# Side-chain preferences of an antibody Fv against a ubiquitin Mut7-C domain-containing protein

The target is a ubiquitin Mut7-C domain-containing protein from Thermosediminibacteraceae, and the sequence used may represent a single domain. The site spans helical and strand surfaces and nearby loops, including the C-terminal tail.

Target sequence: MTKFIGHGMLEIYSKELHIAGEEKLSNVVRFLNIPENLQEHIVFIKGGKTLNDDDLIKDEDEVHFYIVPFGG

Starting Fv: VH: DVQLVESGGGLVQPGGSRKLSCAASGFTFSDYTMHWVRQAPEMGLEWVAYINKVLGYQYYGDTVKGRFTISRDNPKNTLFLQMTSLRSEDTAMYYCARVENTKTRPIDTLLYWGQGTSVTVSS VL: NIMLTQSPSSLAVSAGERVTMSCKSTQSVFLAKRNKYILAWYQQKPGQSPKLLIYWASTRESGVPDRFTGSGSGTDFTLTINSVQPEDLAVYYCHQNLLTVTFGGGTKLEIK

Backbone model:
């Protein structure tokens, strides 16, 4: 299972997903049920590094996400 | 032009409360994420809180969480900091600041600062 | 939280000298979506509010003299003042706002 861990107000969107092989972050994010207008203000982090939409997510990854303090 | 003017400081007893204001002018206030930053006498800068332009999301520094509340009144172009349960270590100059993060100026950090308002917590 | 450590805490130099000061973060402040480090340098002169000098680690804000240079990558960042002027007497703070908001402890610059 891939763990998505939301922080602060995003905690309610935390979820574990099964990913077969590799998927783009943008494809997987749709399954987190985050309101679309909020998504542009969110940063995703894996292994201490921020991700972009095309970065690949694998099963067993741990991905954290936060609201950015500068408003997106 | 852009101006930020803090007010509401002064002397307050430990355990007391105080509400700071930041009057904003020269820009569309509701489009911007706003911060409070403080500086104790002869000390460095300490971030206090921000309020995001989207959904009014609020976040606080660990030293003030649970005691301070950031809020905004967009029609009145005013940012607030409600402080409660004040302690001597809250004695500081309090600044409001605006994030600059537009398409024409995508700086992604605090560009405009007010002059500050002083809060002294003393018995 | 991302902590920022500045060094030295203070220094004194003569006008015209080159000054270098360091800011180190406990983790990367790189935002991949922007391809930028969300790291800034602020100058605070005595009795004044902080003033933005450098954003994105190395980009000078408008009106900032070119003697101020920001550099670095990863977790190691540097502010350099090529030829210090008397008006550069200030405390310099680095700042990140990628994950929460953090200031470094400051570097106090005095002019002999």
């Amino acid at each position: 299972m891939t763990k998505f861990i939301g922080h602060g107000m995003l905690e309610i969107y935390s979820k574990e997903l099964h990913i077969a092989g590799e998927e783009k972050l943008s494809n997987v994010v749709r399954f987190l049920n985050i309101p679309e207008n909020l998504q542009e203000h969110i940063v995703f982090i894996k292994g201490g590094k921020t991700l972009n939409d095309d970065d690949l997510i694998k099963d067993e990854d741990e991905v954290h996400f936060y609201i950015v303090p500068f408003g997106g | 032009d852009v101006q930020l003017v803090e007010s509401g400081g002064g002397l307050v007893q430990p355990g007391g409360s105080r509400k700071l204001s930041c009057a904003a002018s020269g820009f569309t206030f509701s489009d911007y994420t706003m911060h409070w930053v403080r500086q104790a006498p002869e000390m460095g800068l300490e971030w206090v809180a921000y309020i995001n332009k989207v959904l009014g999301y609020q976040y606080y520094g660990d030293t003030v969480k649970g005691r301070f509340t950031i809020s905004r009144d967009n029609p009145k172009n005013t940012l607030f900091l409600q402080m409660t349960s004040l302690r001597s270590e809250d004695t500081a100059m309090y600044y409001c600041a605006r994030v600059e993060n537009t398409k024409t100026r995508p700086i992604d950090t605090l560009l405009y600062w007010g002059q500050g308002t002083s809060v002294t917590v003393s018995s | 939280n991302i902590m920022l450590t500045q060094s030295p805490s203070s220094l004194a130099v003569s006008a015209g000298e080159r000054v270098t000061m360091s800011c180190k973060s406990t983790q990367s402040v790189f935002l991949a979506k922007r391809n930028k480090y969300i790291l800034a340098w602020y100058q605070q002169k005595p009795g004044q509010s902080p003033k933005l000098l450098i954003y994105w680690a190395s980009t000078r804000e408008s009106g900032v003299p070119d003697r101020f240079t920001g550099s670095g990558s990863g977790t190691d960042f540097t502010l350099t003042i090529n030829s210090v002027q008397p008006e550069d007497l200030a405390v310099y703070y680095c700042h990140q706002n990628l994950l929460t908001v953090t200031f470094g402890g400051g570097t106090k610059l005095e002019i002999k």

Binder residues carry the prefix H: (heavy chain) or L: (light chain), while target residues have none. Numbering is sequential along each chain. All structures and binding outcomes are computed, and none has been tested experimentally. Each round edits the running best, initially the starting Fv.

## Round 1: L:L31S

Serine replaces L:Leu31, a CDR-L1 residue resting against Val43, Thr50 and Phe70. Predicted binding is weaker, and the edit is dropped. No reliable pose emerges, though a small polar side chain plausibly covers this largely nonpolar patch poorly.

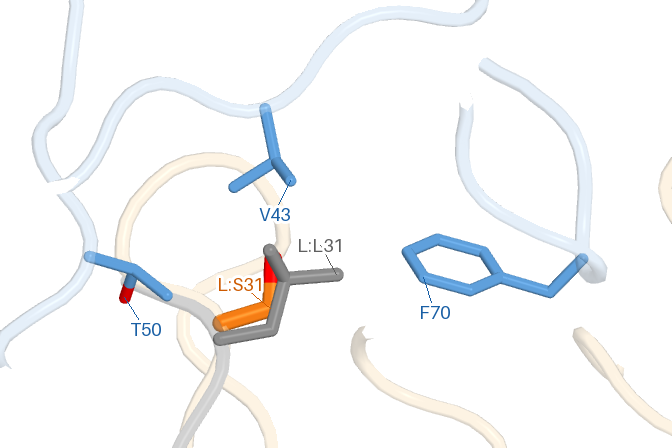
L:L31S beside Val43, Thr50 and Phe70, with the old side chain gray, the new one orange and target residues blue. Here and below, any dashes link polar atoms that lie close in one sampled model; some don't hold up in repeat predictions, and the text doesn't count them.

## Round 2: L:L98R

In CDR-L3, L:Leu98 lies against Thr50 and becomes arginine. The variant ranks lower, so leucine stays. The complex cannot be modeled with confidence, which leaves the cost of burying a charge as only a possible cause.

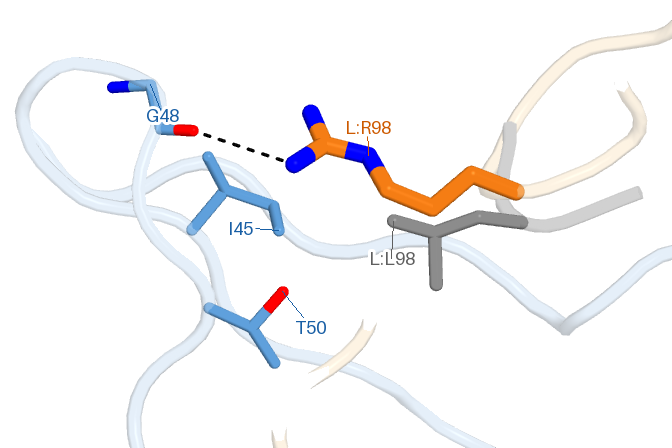
L:L98R with Ile45, Gly48 and Thr50.

## Round 3: L:N97Y

The neighboring L:Asn97, which contacts Pro69, becomes tyrosine. The ranking is essentially unchanged, and asparagine is retained. Tyrosine meets Phe70 instead, perhaps trading one contact for another of similar value.

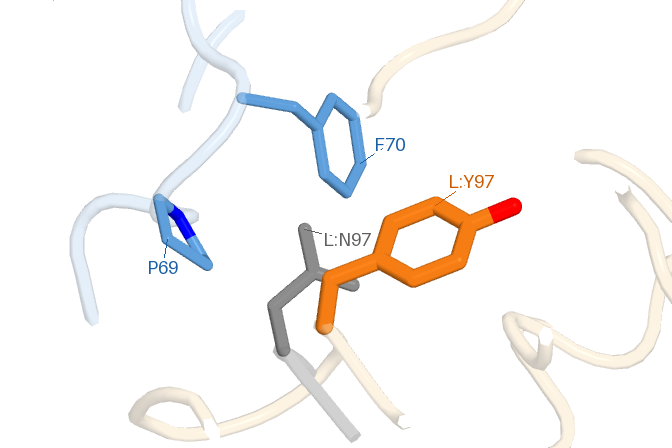
L:N97Y with Pro69 and Phe70.

## Round 4: L:L98F

Phenylalanine takes the place of L:Leu98 beside Thr50. This edit is expected to hurt and is discarded. The binding geometry is uncertain, but the result suggests that hydrophobicity alone is insufficient here.

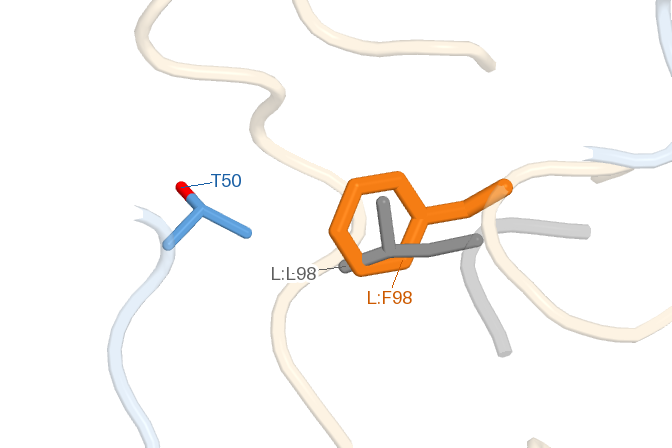
L:L98F beside Thr50.

## Round 5: L:L98T

The same leucine on Thr50 is exchanged for the smaller threonine. The design ranks worse, leaving the starting Fv as the running best. No dependable pose is available to show whether the shorter, more polar side chain still reaches the target.

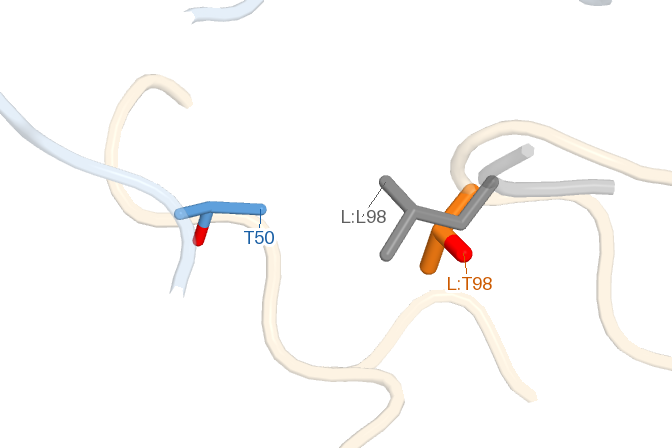
L:L98T beside Thr50.

## Round 6: H:D108L

In CDR-H3, H:Asp108 sits against Phe70 and is changed to leucine. Predicted binding is far stronger, and this variant becomes the running best. Leucine keeps the Phe70 contact, while H:Lys53 gains one with His41 and L:Leu31 loses Val43. The likely benefit is chemical: a carboxylate pays to shed water beside a phenyl ring, whereas leucine buries nonpolar surface favorably.

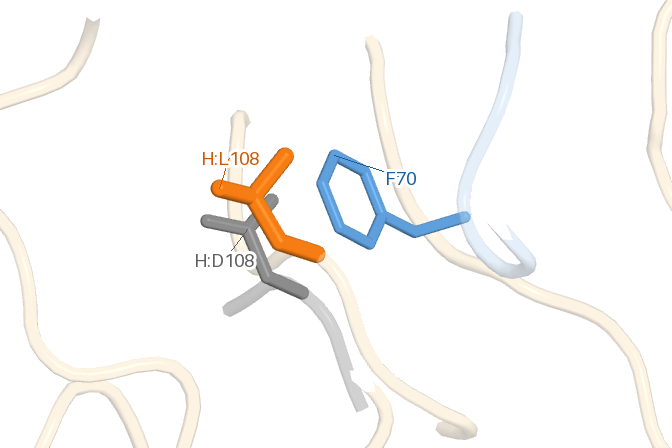
H:D108L beside Phe70.

## Round 7: H:V99F

H:Val99, another CDR-H3 partner of Phe70, is enlarged to phenylalanine. The variant ranks far lower and is set aside. The new ring still touches Phe70, but H:His35 loses its hydrogen bond to the Pro69 backbone, H:Lys53 leaves His41, and L:Ile38 leaves Phe70. The added bulk probably disturbs the seating of the tail.

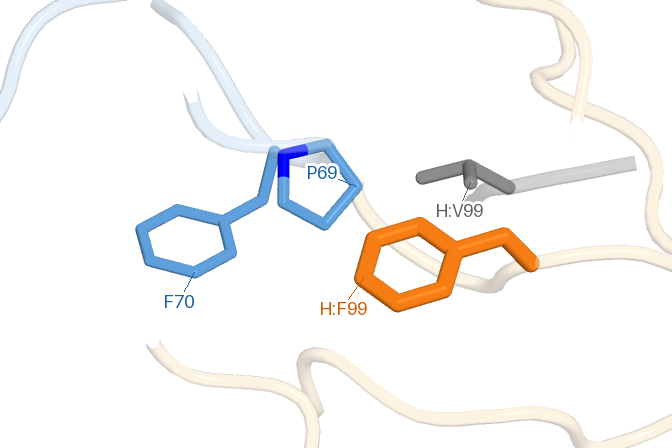
H:V99F with Pro69 and Phe70.

## Round 8: L:L31S

Serine again replaces L:Leu31, which contacts Phe70 in the H:D108L background. The result is expected to be a much weaker binder, so leucine remains. Serine only grazes Thr50. New contacts of L:Arg34 with Phe70 and H:Val54 with Asn37 apparently fail to make up for the lost hydrophobic cover.

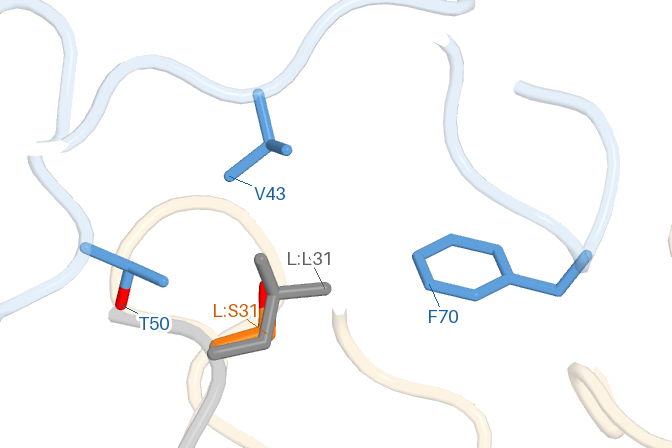
L:L31S with Val43, Thr50 and Phe70.

## Round 9: L:A32Y

L:Ala32 hydrogen-bonds to Thr50 through its own backbone and nestles against Thr50 and Leu51. Changing it to tyrosine makes predicted binding far weaker, and the edit is dropped. Tyrosine still touches Thr50, but the pose shifts, losing the hydrogen bond, the Leu51 contact and the contact of H:Lys53 with His41. A small side chain seems necessary for the backbone to approach closely.

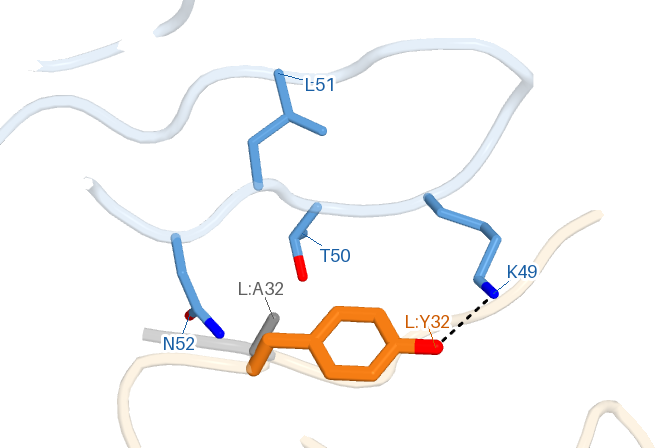
L:A32Y with Lys49, Thr50, Leu51 and Asn52.

## Round 10: L:K33Y

Tyrosine replaces L:Lys33, which only brushes Leu51, Asn52 and Asp53. The design ranks far worse and is not kept. It yields no trustworthy pose, although removing a positive charge near Asp53 could contribute.

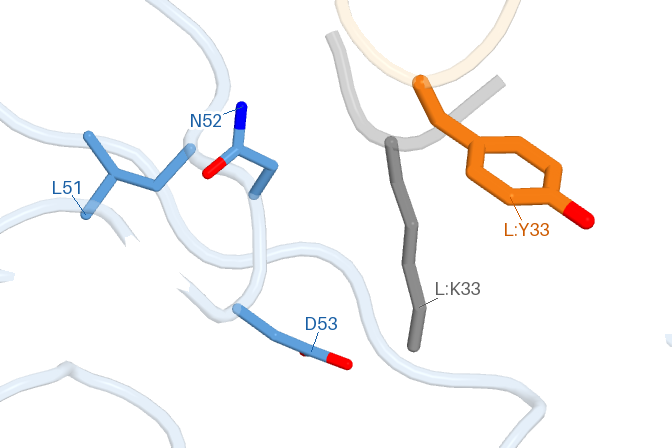
L:K33Y laid onto the earlier design's pose, with Leu51, Asn52 and Asp53.

## Round 11: H:T33K

In CDR-H1, H:Thr33 hydrogen-bonds to the Gly71 backbone. Substituting lysine is expected to hurt greatly, so threonine stays. Lysine bonds instead to the Val68 backbone and lies against Gly71. H:Lys53 gains a hydrogen bond to the Gly72 backbone, but both it and H:Val54 leave His41. The long, charged side chain may force a rearrangement that costs more than the new bonds return.

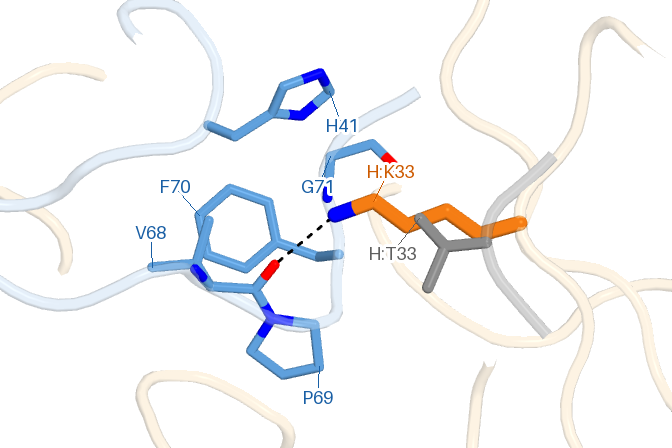
H:T33K with His41 and Val68 through Gly71.

## Round 12: L:L98F

L:Leu98, still against Thr50, becomes phenylalanine, now alongside H:D108L. Predicted binding is much weaker, and the running best stands. The ring retains the Thr50 contact, while L:Ala32 loses Leu51. Crowding of CDR-L1 is possible, though this small change hardly explains so large a penalty.

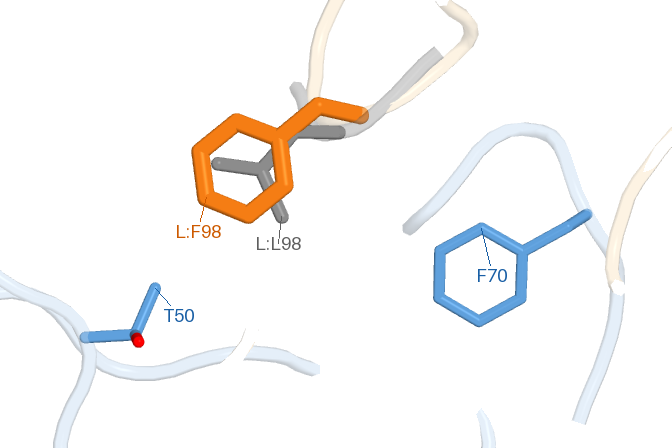
L:L98F with Thr50 and Phe70.

## Round 13: L:L99Q

Glutamine replaces L:Leu99, which covers Ile45 and Tyr66 from CDR-L3. The variant ranks far lower and is discarded. It adopts a different pose, in which glutamine forms a backbone-to-backbone hydrogen bond with Gly8, bonds to the Ile67 backbone, and contacts Ile67 and Pro69. Leucine's hydrophobic contact with the strands probably helps anchor the original orientation.

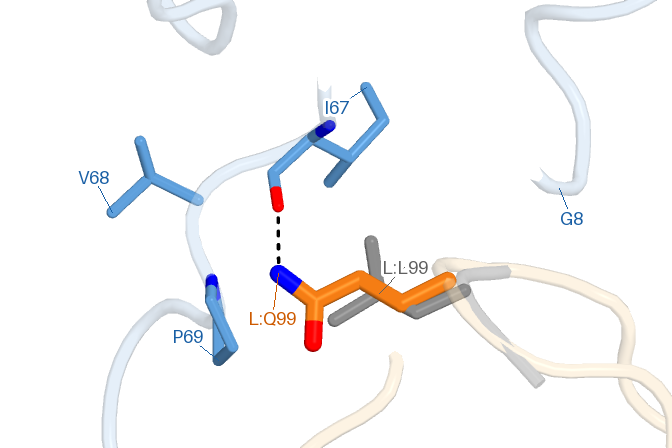
L:L99Q with Gly8, Ile67, Val68 and Pro69, with the old binder laid onto the new pose.

## Round 14: L:K33P

L:Lys33, in light contact with Leu51, Asn52 and Asp53, becomes proline. This is expected to be a far weaker binder, and lysine is retained. No pose can be assigned reliably. Proline may distort the loop, but loss of the positive charge would account for the tyrosine result as well.

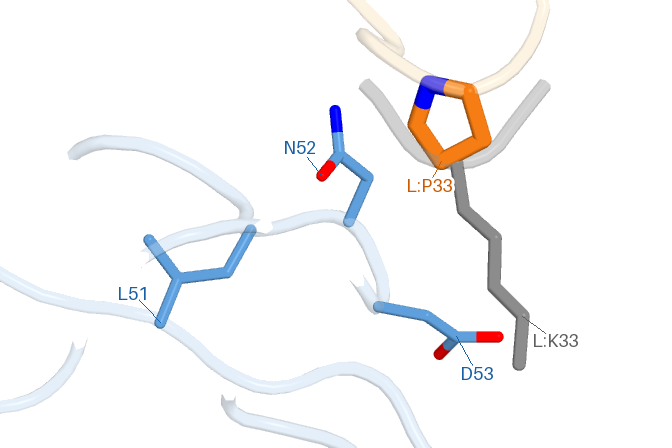
L:K33P laid onto the earlier design's pose, with Leu51, Asn52 and Asp53.

## Round 15: L:N97G

Glycine removes the L:Asn97 side chain from beside Pro69. The design ranks worse and is not carried forward. Glycine scarcely reaches Pro69 or Phe70. Phe70 exchanges L:Leu31 and L:Ile38 for H:His35 and H:Leu110, and H:Val54 meets Asn37. Since tyrosine is tolerated in the starting Fv, filling this space may matter more than the particular chemistry.

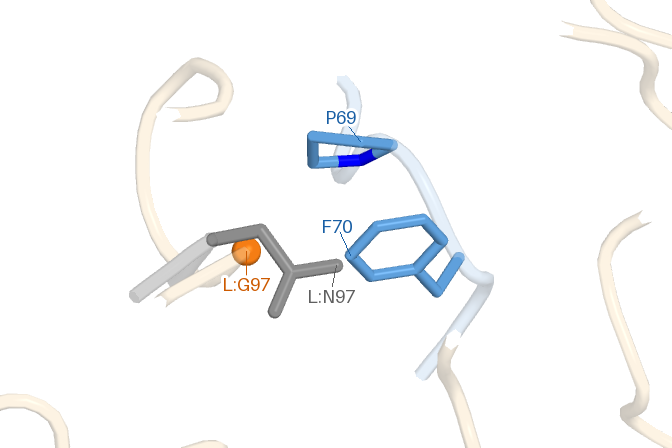
L:N97G with Pro69 and Phe70.

## Round 16: H:N52I

Isoleucine replaces H:Asn52, a CDR-H2 residue in marginal contact with His41, Ile67, Val68 and Gly71. Predicted binding is stronger, and the edit joins the running best. Isoleucine fits against His41 and Ile67, H:Tyr50 reaches Val68, and H:Lys53 forms a salt bridge with Glu40. H:Val54 moves from His41 to Asn37, while L:Ile38 loses Phe70. The branched hydrocarbon probably fills a loosely packed space and settles the surrounding loop.

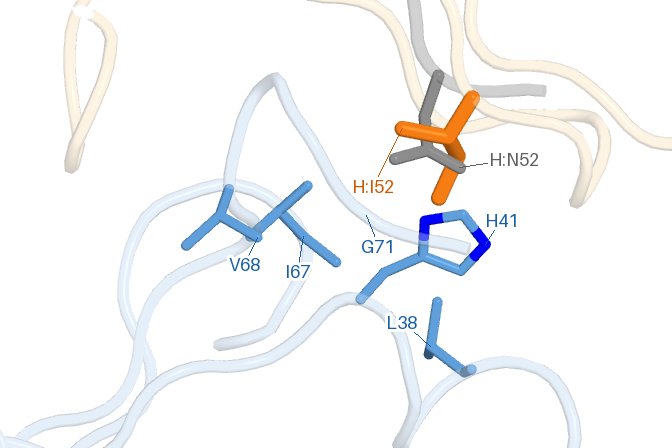
H:N52I with Leu38, His41, Ile67, Val68 and Gly71.

## H:D108L with H:N52I, and the target's preferences

The best design overall carries H:D108L and H:N52I. It ranks far higher than the starting Fv, and its interface is modeled with confidence.

Final Fv: VH: DVQLVESGGGLVQPGGSRKLSCAASGFTFSDYTMHWVRQAPEMGLEWVAYIIKVLGYQYYGDTVKGRFTISRDNPKNTLFLQMTSLRSEDTAMYYCARVENTKTRPILTLLYWGQGTSVTVSS VL: NIMLTQSPSSLAVSAGERVTMSCKSTQSVFLAKRNKYILAWYQQKPGQSPKLLIYWASTRESGVPDRFTGSGSGTDFTLTINSVQPEDLAVYYCHQNLLTVTFGGGTKLEIK

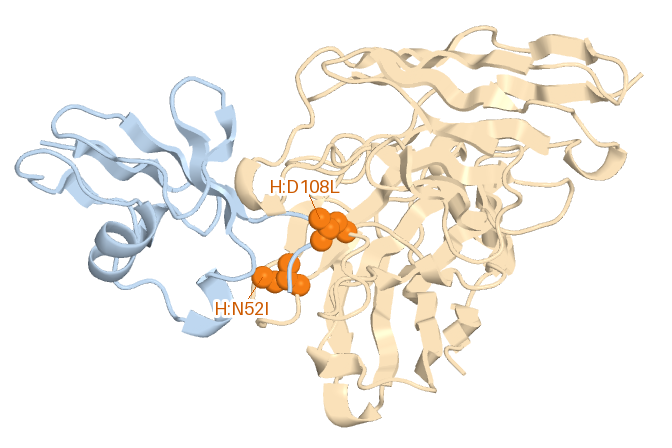
The final complex, with the target pale blue, the binder pale orange and the side chains from H:D108L and H:N52I as orange spheres.

The predictions favor snug aliphatic packing around the target's tail. H:Leu108, H:Val99 and L:Leu31 surround Phe70, while H:Ile52 spans His41 and Ile67. H:Thr33, H:His35, H:Tyr50 and H:Asn101 supply hydrogen bonds to the target backbone, although of these only H:Thr33 is probed by an edit. Beside Pro69, the L:Asn97 position appears to need a side chain.

Along the strands, the models prefer a small L:Ala32 and leucine at both L:Leu98, against Thr50, and L:Leu99, against Ile45 and Tyr66. They also favor keeping L:Lys33, which forms a salt bridge with Asp53 in the final complex.

The predictions disfavor aromatic replacements for H:Val99, L:Ala32 and L:Leu98, polar or charged replacements for the contacting leucines, lysine in place of H:Thr33, and loss of the charge near Asp53. The predicted gains come from placing medium-sized aliphatic side chains where polar ones face largely nonpolar target surface.